User: A glutamine stands out at this site, a polar residue on a strand with many nonpolar neighbours. It belongs to the nascent polypeptide-associated complex protein from Euryarchaeota.

The target sequence is: MAKKPAGMRGINPKAMNQMMKQMGIDSSEIENVEQVIIRTADTEIIFDDASVTKVAAPGMLTYQVVGNPREVPRETPIPEEDIALVAEQTGKSQDEARAALKETGGDLAEAIMKLSE

The starting minibinder is: SEEDVRIYLQNFSFDDDDDDDDYARAYFLYEVVKDDGSSYYIANFIEVRKGYTKEEVLAISLLLTLPKVLQ

Computed backbone of the complex, before any changes:
Amino acid sequence: MAKKPAGMRGINPKAMNQMMKQMGIDSSEIENVEQVIIRTADTEIIFDDASVTKVAAPGMLTYQVVGNPREVPRETPIPEEDIALVAEQTGKSQDEARAALKETGGDLAEAIMKLSE
Amino acid sequence: SEEDVRIYLQNFSFDDDDDDDDYARAYFLYEVVKDDGSSYYIANFIEVRKGYTKEEVLAISLLLTLPKVLQ
Repeated sequence: MAKKPAGMRGINPKAMNQMMKQMGIDSSEIENVEQVIIRTADTEIIFDDASVTKVAAPGMLTYQVVGNPREVPRETPIPEEDIALVAEQTGKSQDEARAALKETGGDLAEAIMKLSE
Repeated sequence: SEEDVRIYLQNFSFDDDDDDDDYARAYFLYEVVKDDGSSYYIANFIEVRKGYTKEEVLAISLLLTLPKVLQ
């Protein structure tokens, strides 16, 4: 996906600044950000200590995130109703029900059987 | 030198005028490789009203990225 390397190197910073000013661009930092998560269907890209800048112009809003992200496979969240059902049926805690559902890949019947033994 | 910026990911989604949605969303992820071989990343999450072309949104993304790289 990489572009040929010449593009970024050839841009005049002064002309760039004037273009941004002509567009009416307003920039401010978002302070005390703890985490930024980009969640896609298959992965999460997580910035644990990011610098975030909000950039606004007429008809445009941008959040610019600078950092060193980590990319992880996305886990499907276990529905709270499933956790509550397993806990109710087995008499176990919600934490125990969650763990059993995780071990069984979300299979309610198998999770209930595991905890009822 | 050519150390500077690689476009790592682009995702670009525009709605036609016949939708209720007045906005399009794009994100760009850039890897900035330093002279010592280490990297940091810049992600631009852009929401625009209709009227911007894909080329304009890409240009805006690059223009927003350059000041951070040139610091």

How do they meet?

Model: That glutamine is target Gln64, contacted by binder Ile42, Asn44, Leu64 and Lys68. The binder's third strand pairs backbone to backbone with the target from Gly59 to Gly67, and its helix lies alongside. All structures and outcomes here are computed, and none is measured. Each round of swaps starts from the template, meaning the best design so far.

User: Will the target be bound less tightly after F45S/L66V?

Model: Yes, far less tightly in the prediction, with no reliable bound arrangement. In the template, binder Phe45 rests against target Ile38 and Val65, while binder Leu66 has no lasting contact. Small, polar serine probably covers that greasy patch poorly, though the effects of the swaps can't be separated.

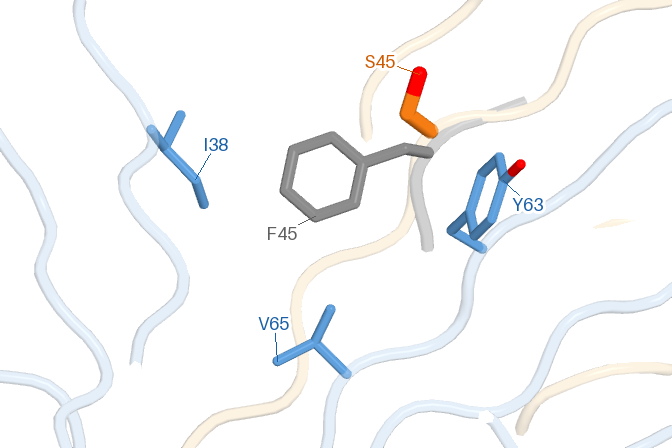
F45S, overlaid on the template's pose near target Ile38, Tyr63 and Val65, with the old side chain gray, the new one orange and target residues blue. Only one of the repeated predictions is pictured each time, with dashes for its possible hydrogen bonds; the text follows the consensus of the predictions, so the two can differ.

User: What's the verdict on D4E/Y30M?

Model: Strongly unfavourable, with much weaker predicted binding and no dependable placement. Neither binder Asp4, in a loop, nor Tyr30, on the second strand, holds the target in the template, so contacts don't explain the loss.

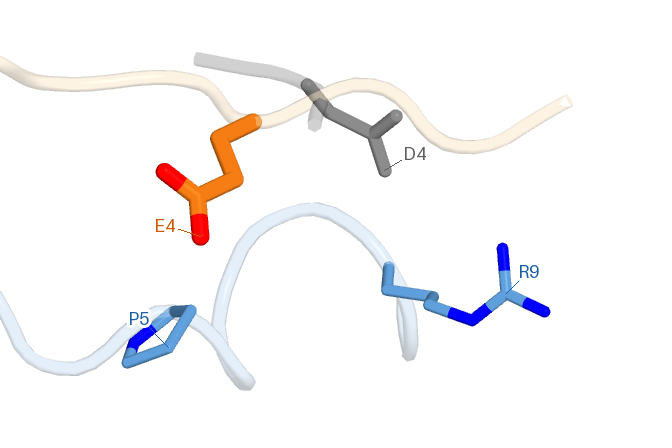
D4E, overlaid on the template's pose, with target Pro5 and Arg9.

User: How does I42L/I60M alter the way the binder recognises the target?

Model: Predicted recognition worsens sharply, and the complex becomes uncertain. In the template, binder Ile42 on the pairing strand lies against target Gln64 and Val66, and binder Ile60 in the helix meets target Met60. Both replacements stay hydrophobic, so shape may matter at either position.

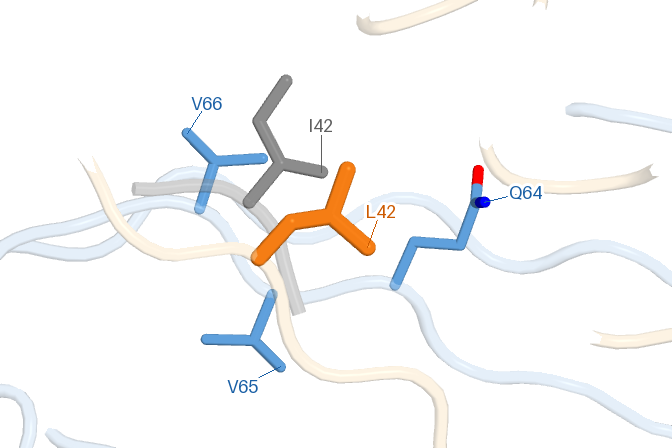
I42L with target Gln64, Val65 and Val66.

User: Will L63Y loosen the binder's hold?

Model: Yes, the modelled hold is looser. Binder Leu63, in the helix, has no consistent contact, whereas tyrosine reaches target Met16. An added contact need not be a gain, and the bulky ring with its hydroxyl may suit this methionine-rich target helix poorly.

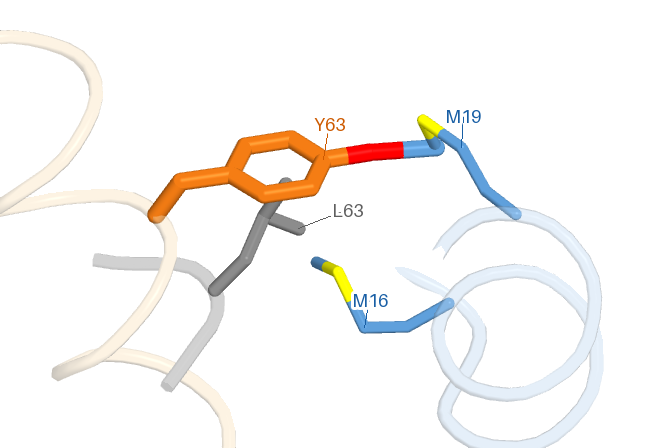
L63Y with target Met16 and Met19.

User: What's the verdict on A43V/L64R?

Model: Very unfavourable: predicted binding drops steeply, leaving no trustworthy complex. In the template, binder Ala43 pairs with the backbone of target Val65. Binder Leu64 sits against target Val55 and Thr62, and its backbone hydrogen-bonds to target Gln64. Arginine may bring a charge into that snug spot, or valine may crowd the strand.

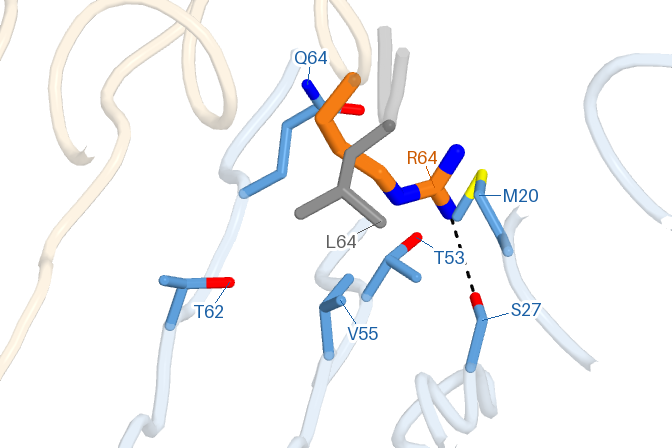
L64R with target Met20, Ser27, Thr53, Val55, Thr62 and Gln64.

User: How does L66E affect recognition?

Model: It worsens in the prediction. Binder Leu66, in the helix, has no regular partner, and glutamate only grazes target Met8. A carboxylate has little to gain beside methionine, which may account for the decline.

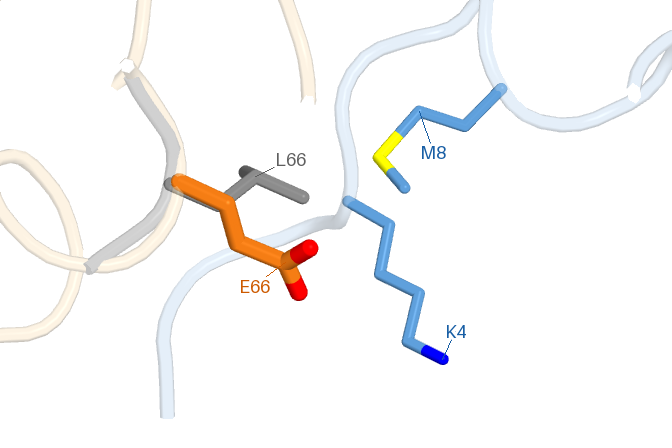
L66E with target Lys4 and Met8, the old binder overlaid on the new pose.

User: Will the target be bound less tightly after I42M?

Model: Yes, far less tightly by prediction, and no clear binding mode emerges. This swap stands alone, so changing binder Ile42 is enough to unsettle the complex. Isoleucine branches next to the backbone, which favours strands and may give a fit against target Gln64 and Val66 that flexible methionine lacks.

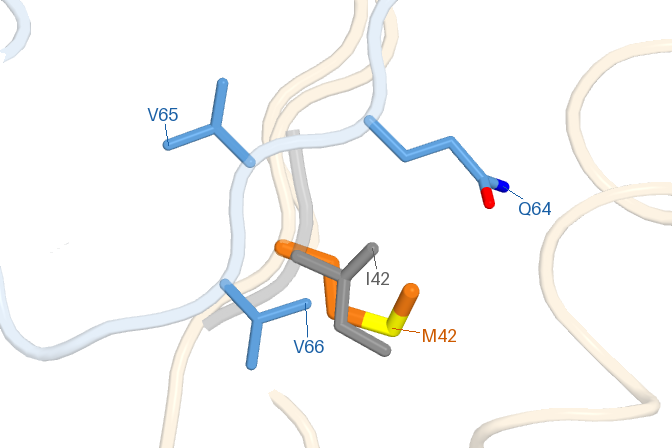
I42M with target Gln64, Val65 and Val66.

User: What's the verdict on L29M/T65V?

Model: Favourable: predicted binding improves, and this becomes the template. On the binder's second strand, Leu29 has no stable contact, but Met29 reaches target Phe47. Binder position 65, in the helix, only brushes target Gln64 as either threonine or valine. Methionine's reach toward the aromatic ring is a plausible reason, but the credit belongs to the pair.

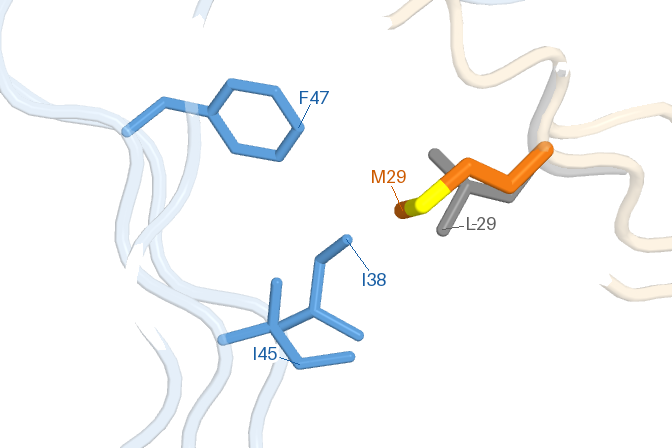
L29M with target Ile38, Ile45 and Phe47.

User: How does E3F alter recognition?

Model: Predicted recognition is essentially unchanged, so the template stays. Binder position 3 lies in a loop and keeps no hold on the target, whether acidic or aromatic.

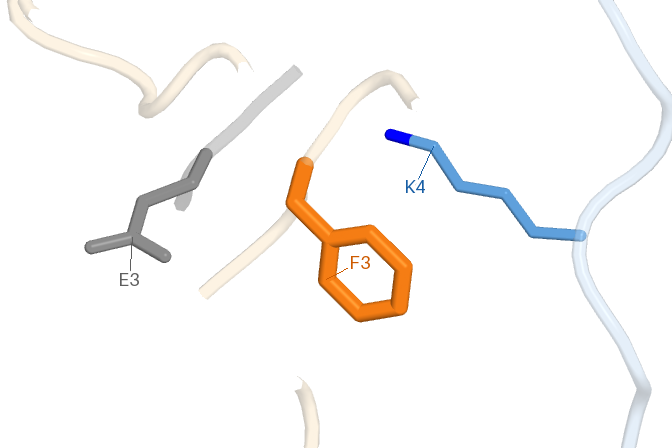
E3F with target Lys4.

User: Will P67H loosen the binder's hold?

Model: No, the modelled hold is tighter, and the swap joins the template. Binder Pro67 has no persistent contact, whereas histidine lies against target Met16 and Met20 and hydrogen-bonds to target Asn17. Binder Leu63 also gains target Met16 and Met23, and binder Leu70 gains target Ile11. Histidine's flat ring and polar nitrogens seem suited to this mixed surface, and removing proline may also steady the binder's helix.

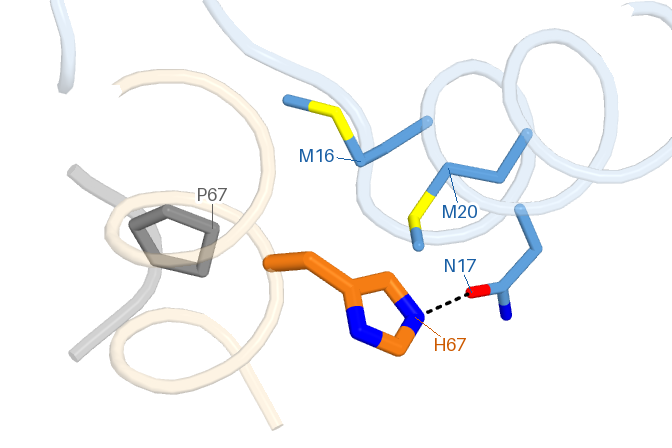
P67H with target Met16, Asn17 and Met20.

User: What's the verdict on V69P?

Model: Strongly unfavourable, with much weaker computed binding. Binder Val69 now touches target Met8, and proline loses that contact. Binder Leu63 also lets go of target Met23, and binder Leu70 of target Ile11, although binder His67 adds packing against target Asn17. Proline lacks the backbone hydrogen a helix uses, so it probably distorts this end.

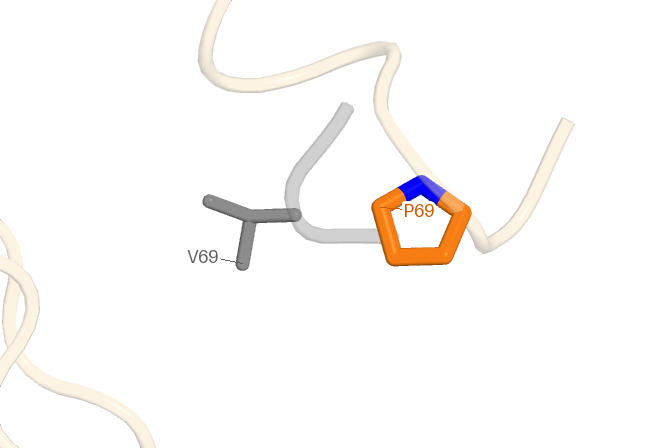
V69P, with the old binder overlaid on the new pose and no target residue near enough to draw.

User: How does I42F/N44S alter recognition?

Model: Predicted recognition is much worse, with no convincing complex. In the template, both binder residues meet target Gln64, Ile42 by packing and Asn44 by a hydrogen bond. Phenylalanine may be too bulky or serine too short, and this round can't tell which matters.

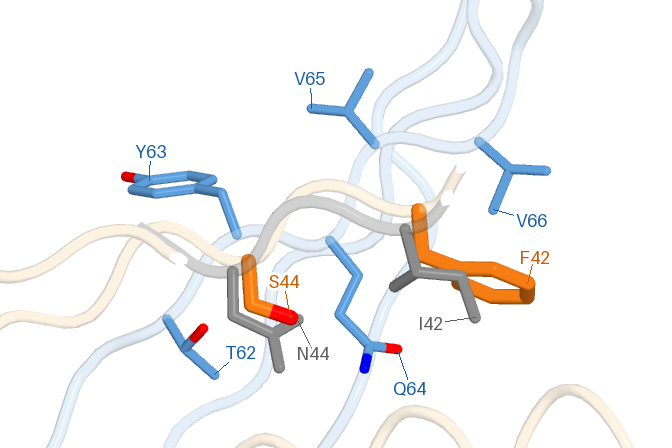
I42F/N44S with target Thr62, Tyr63, Gln64, Val65 and Val66.

User: Will the target be bound less tightly after Y40F/I42E?

Model: Yes, far less tightly in the model, which finds no secure placement. Binder Tyr40 and Ile42 flank target Val66 in the template. Phenylalanine keeps the ring, while glutamate puts a charge against a nonpolar side chain. Glutamate is the likelier cause, given the other results at position 42, but Y40F isn't tested alone.

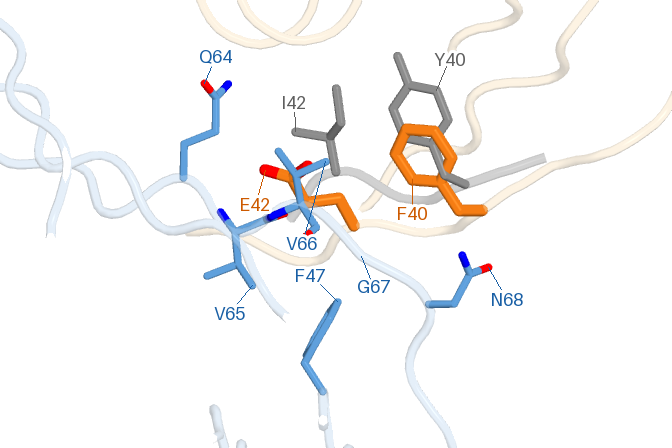
Y40F/I42E, overlaid on the template's pose, with target Phe47, Gln64, Val65, Val66, Gly67 and Asn68.

User: What's the verdict on M29I/I60Q?

Model: Neutral. Predicted binding is about the same, and the template stays. Binder position 29 trades its contact with target Phe47 for a faint one with target Ile45, while binder Gln60 meets target Met60 as isoleucine does. Both positions seem tolerant, unless the effects cancel, so methionine's contact with target Phe47 may be dispensable.

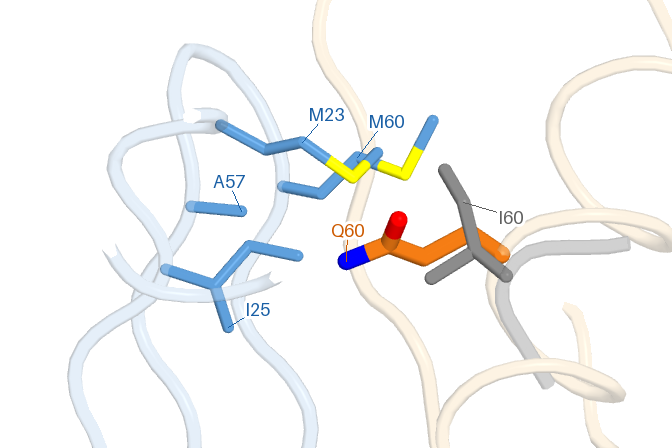
I60Q with target Met23, Ile25, Ala57 and Met60.

User: How does L70M alter recognition?

Model: Predicted recognition hardly changes, so the template keeps leucine. Binder Leu70, at the helix's end, touches target Ile11, and methionine extends to target Asn12 and Pro13 as well. Those extra contacts may be too peripheral to help.

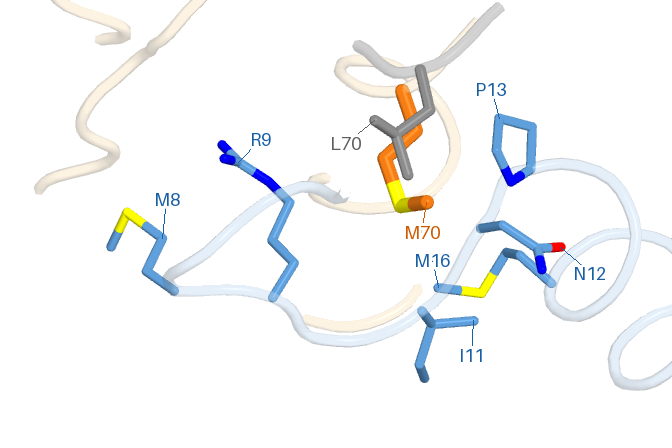
L70M with target Met8, Arg9, Ile11, Asn12, Pro13 and Met16.

User: Will Y41V/F45L loosen the binder's hold?

Model: No, the predicted hold is tighter, and both swaps enter the template. Binder Val41 keeps tyrosine's contact with target Pro69 and its backbone bond to target Gly67, and adds target Phe47. Binder Leu45 retains target Ile38 and the backbone bond to target Tyr63, but gives up target Val65. Elsewhere, binder Met29 gains target Ile45, and the backbone of binder Ser39 hydrogen-bonds to target Asn68. Smaller nonpolar side chains may let the sheets settle together, though neither swap can be credited alone.

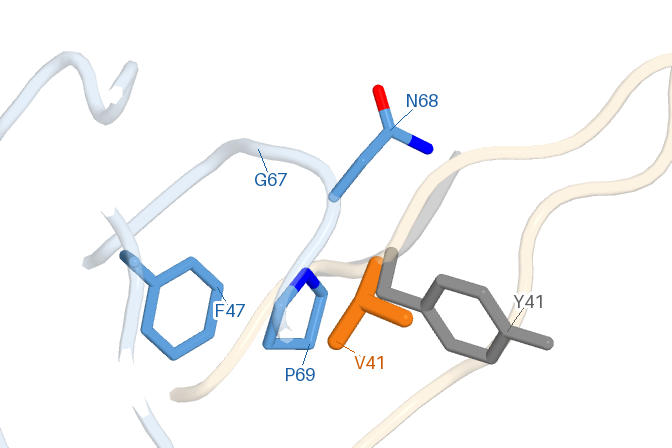
Y41V with target Phe47, Gly67, Asn68 and Pro69.

User: Which design comes out best overall?

Model: The one carrying L29M/Y41V/F45L/T65V/P67H. It is predicted to bind far better than the start, with a confidently modelled interface.

Its sequence is: SEEDVRIYLQNFSFDDDDDDDDYARAYFMYEVVKDDGSSYVIANLIEVRKGYTKEEVLAISLLLVLHKVLQ

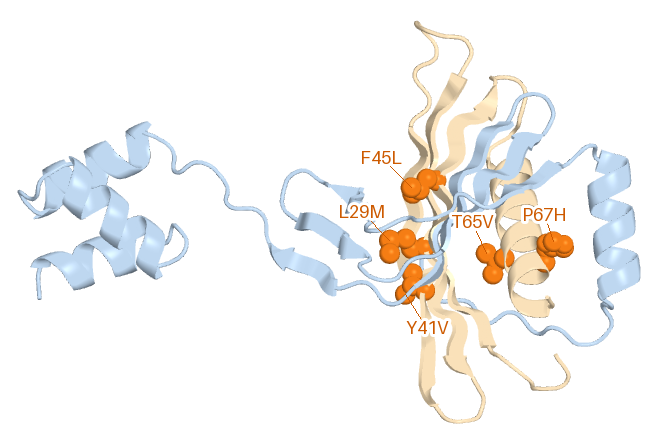
The whole final complex, with the target pale blue, the binder pale orange and side chains that differ from the start as orange spheres.

User: What does this target want from a binder?

Model: The predictions favour a strand that pairs with target Gly59 to Gly67 through the backbones of binder residues 41, 43, 45, 47 and 49. Along it, they favour isoleucine at binder position 42, against target Gln64 and Val66, since every variant replacing it fares far worse. Moderately sized nonpolar side chains suit binder positions 41 and 45, facing target Phe47 and Ile38. Binder Tyr40, Ala43, Asn44 and Leu64 look worth keeping, though each is changed only alongside another swap.

On the binder's helix, the predictions favour histidine at 67, facing target Met16, Asn17 and Met20. Around it, nonpolar Leu63, Leu66, Val69 and Leu70 cover the target's methionines and Ile11. Binder positions 3, 29, 60 and 70 appear to allow some variation.

The predictions disfavour proline at binder positions 67 and 69, tyrosine at 63 and glutamate at 66. With less certainty, they also argue against serine at 45 and arginine at 64, where the target offers nonpolar surface to cover.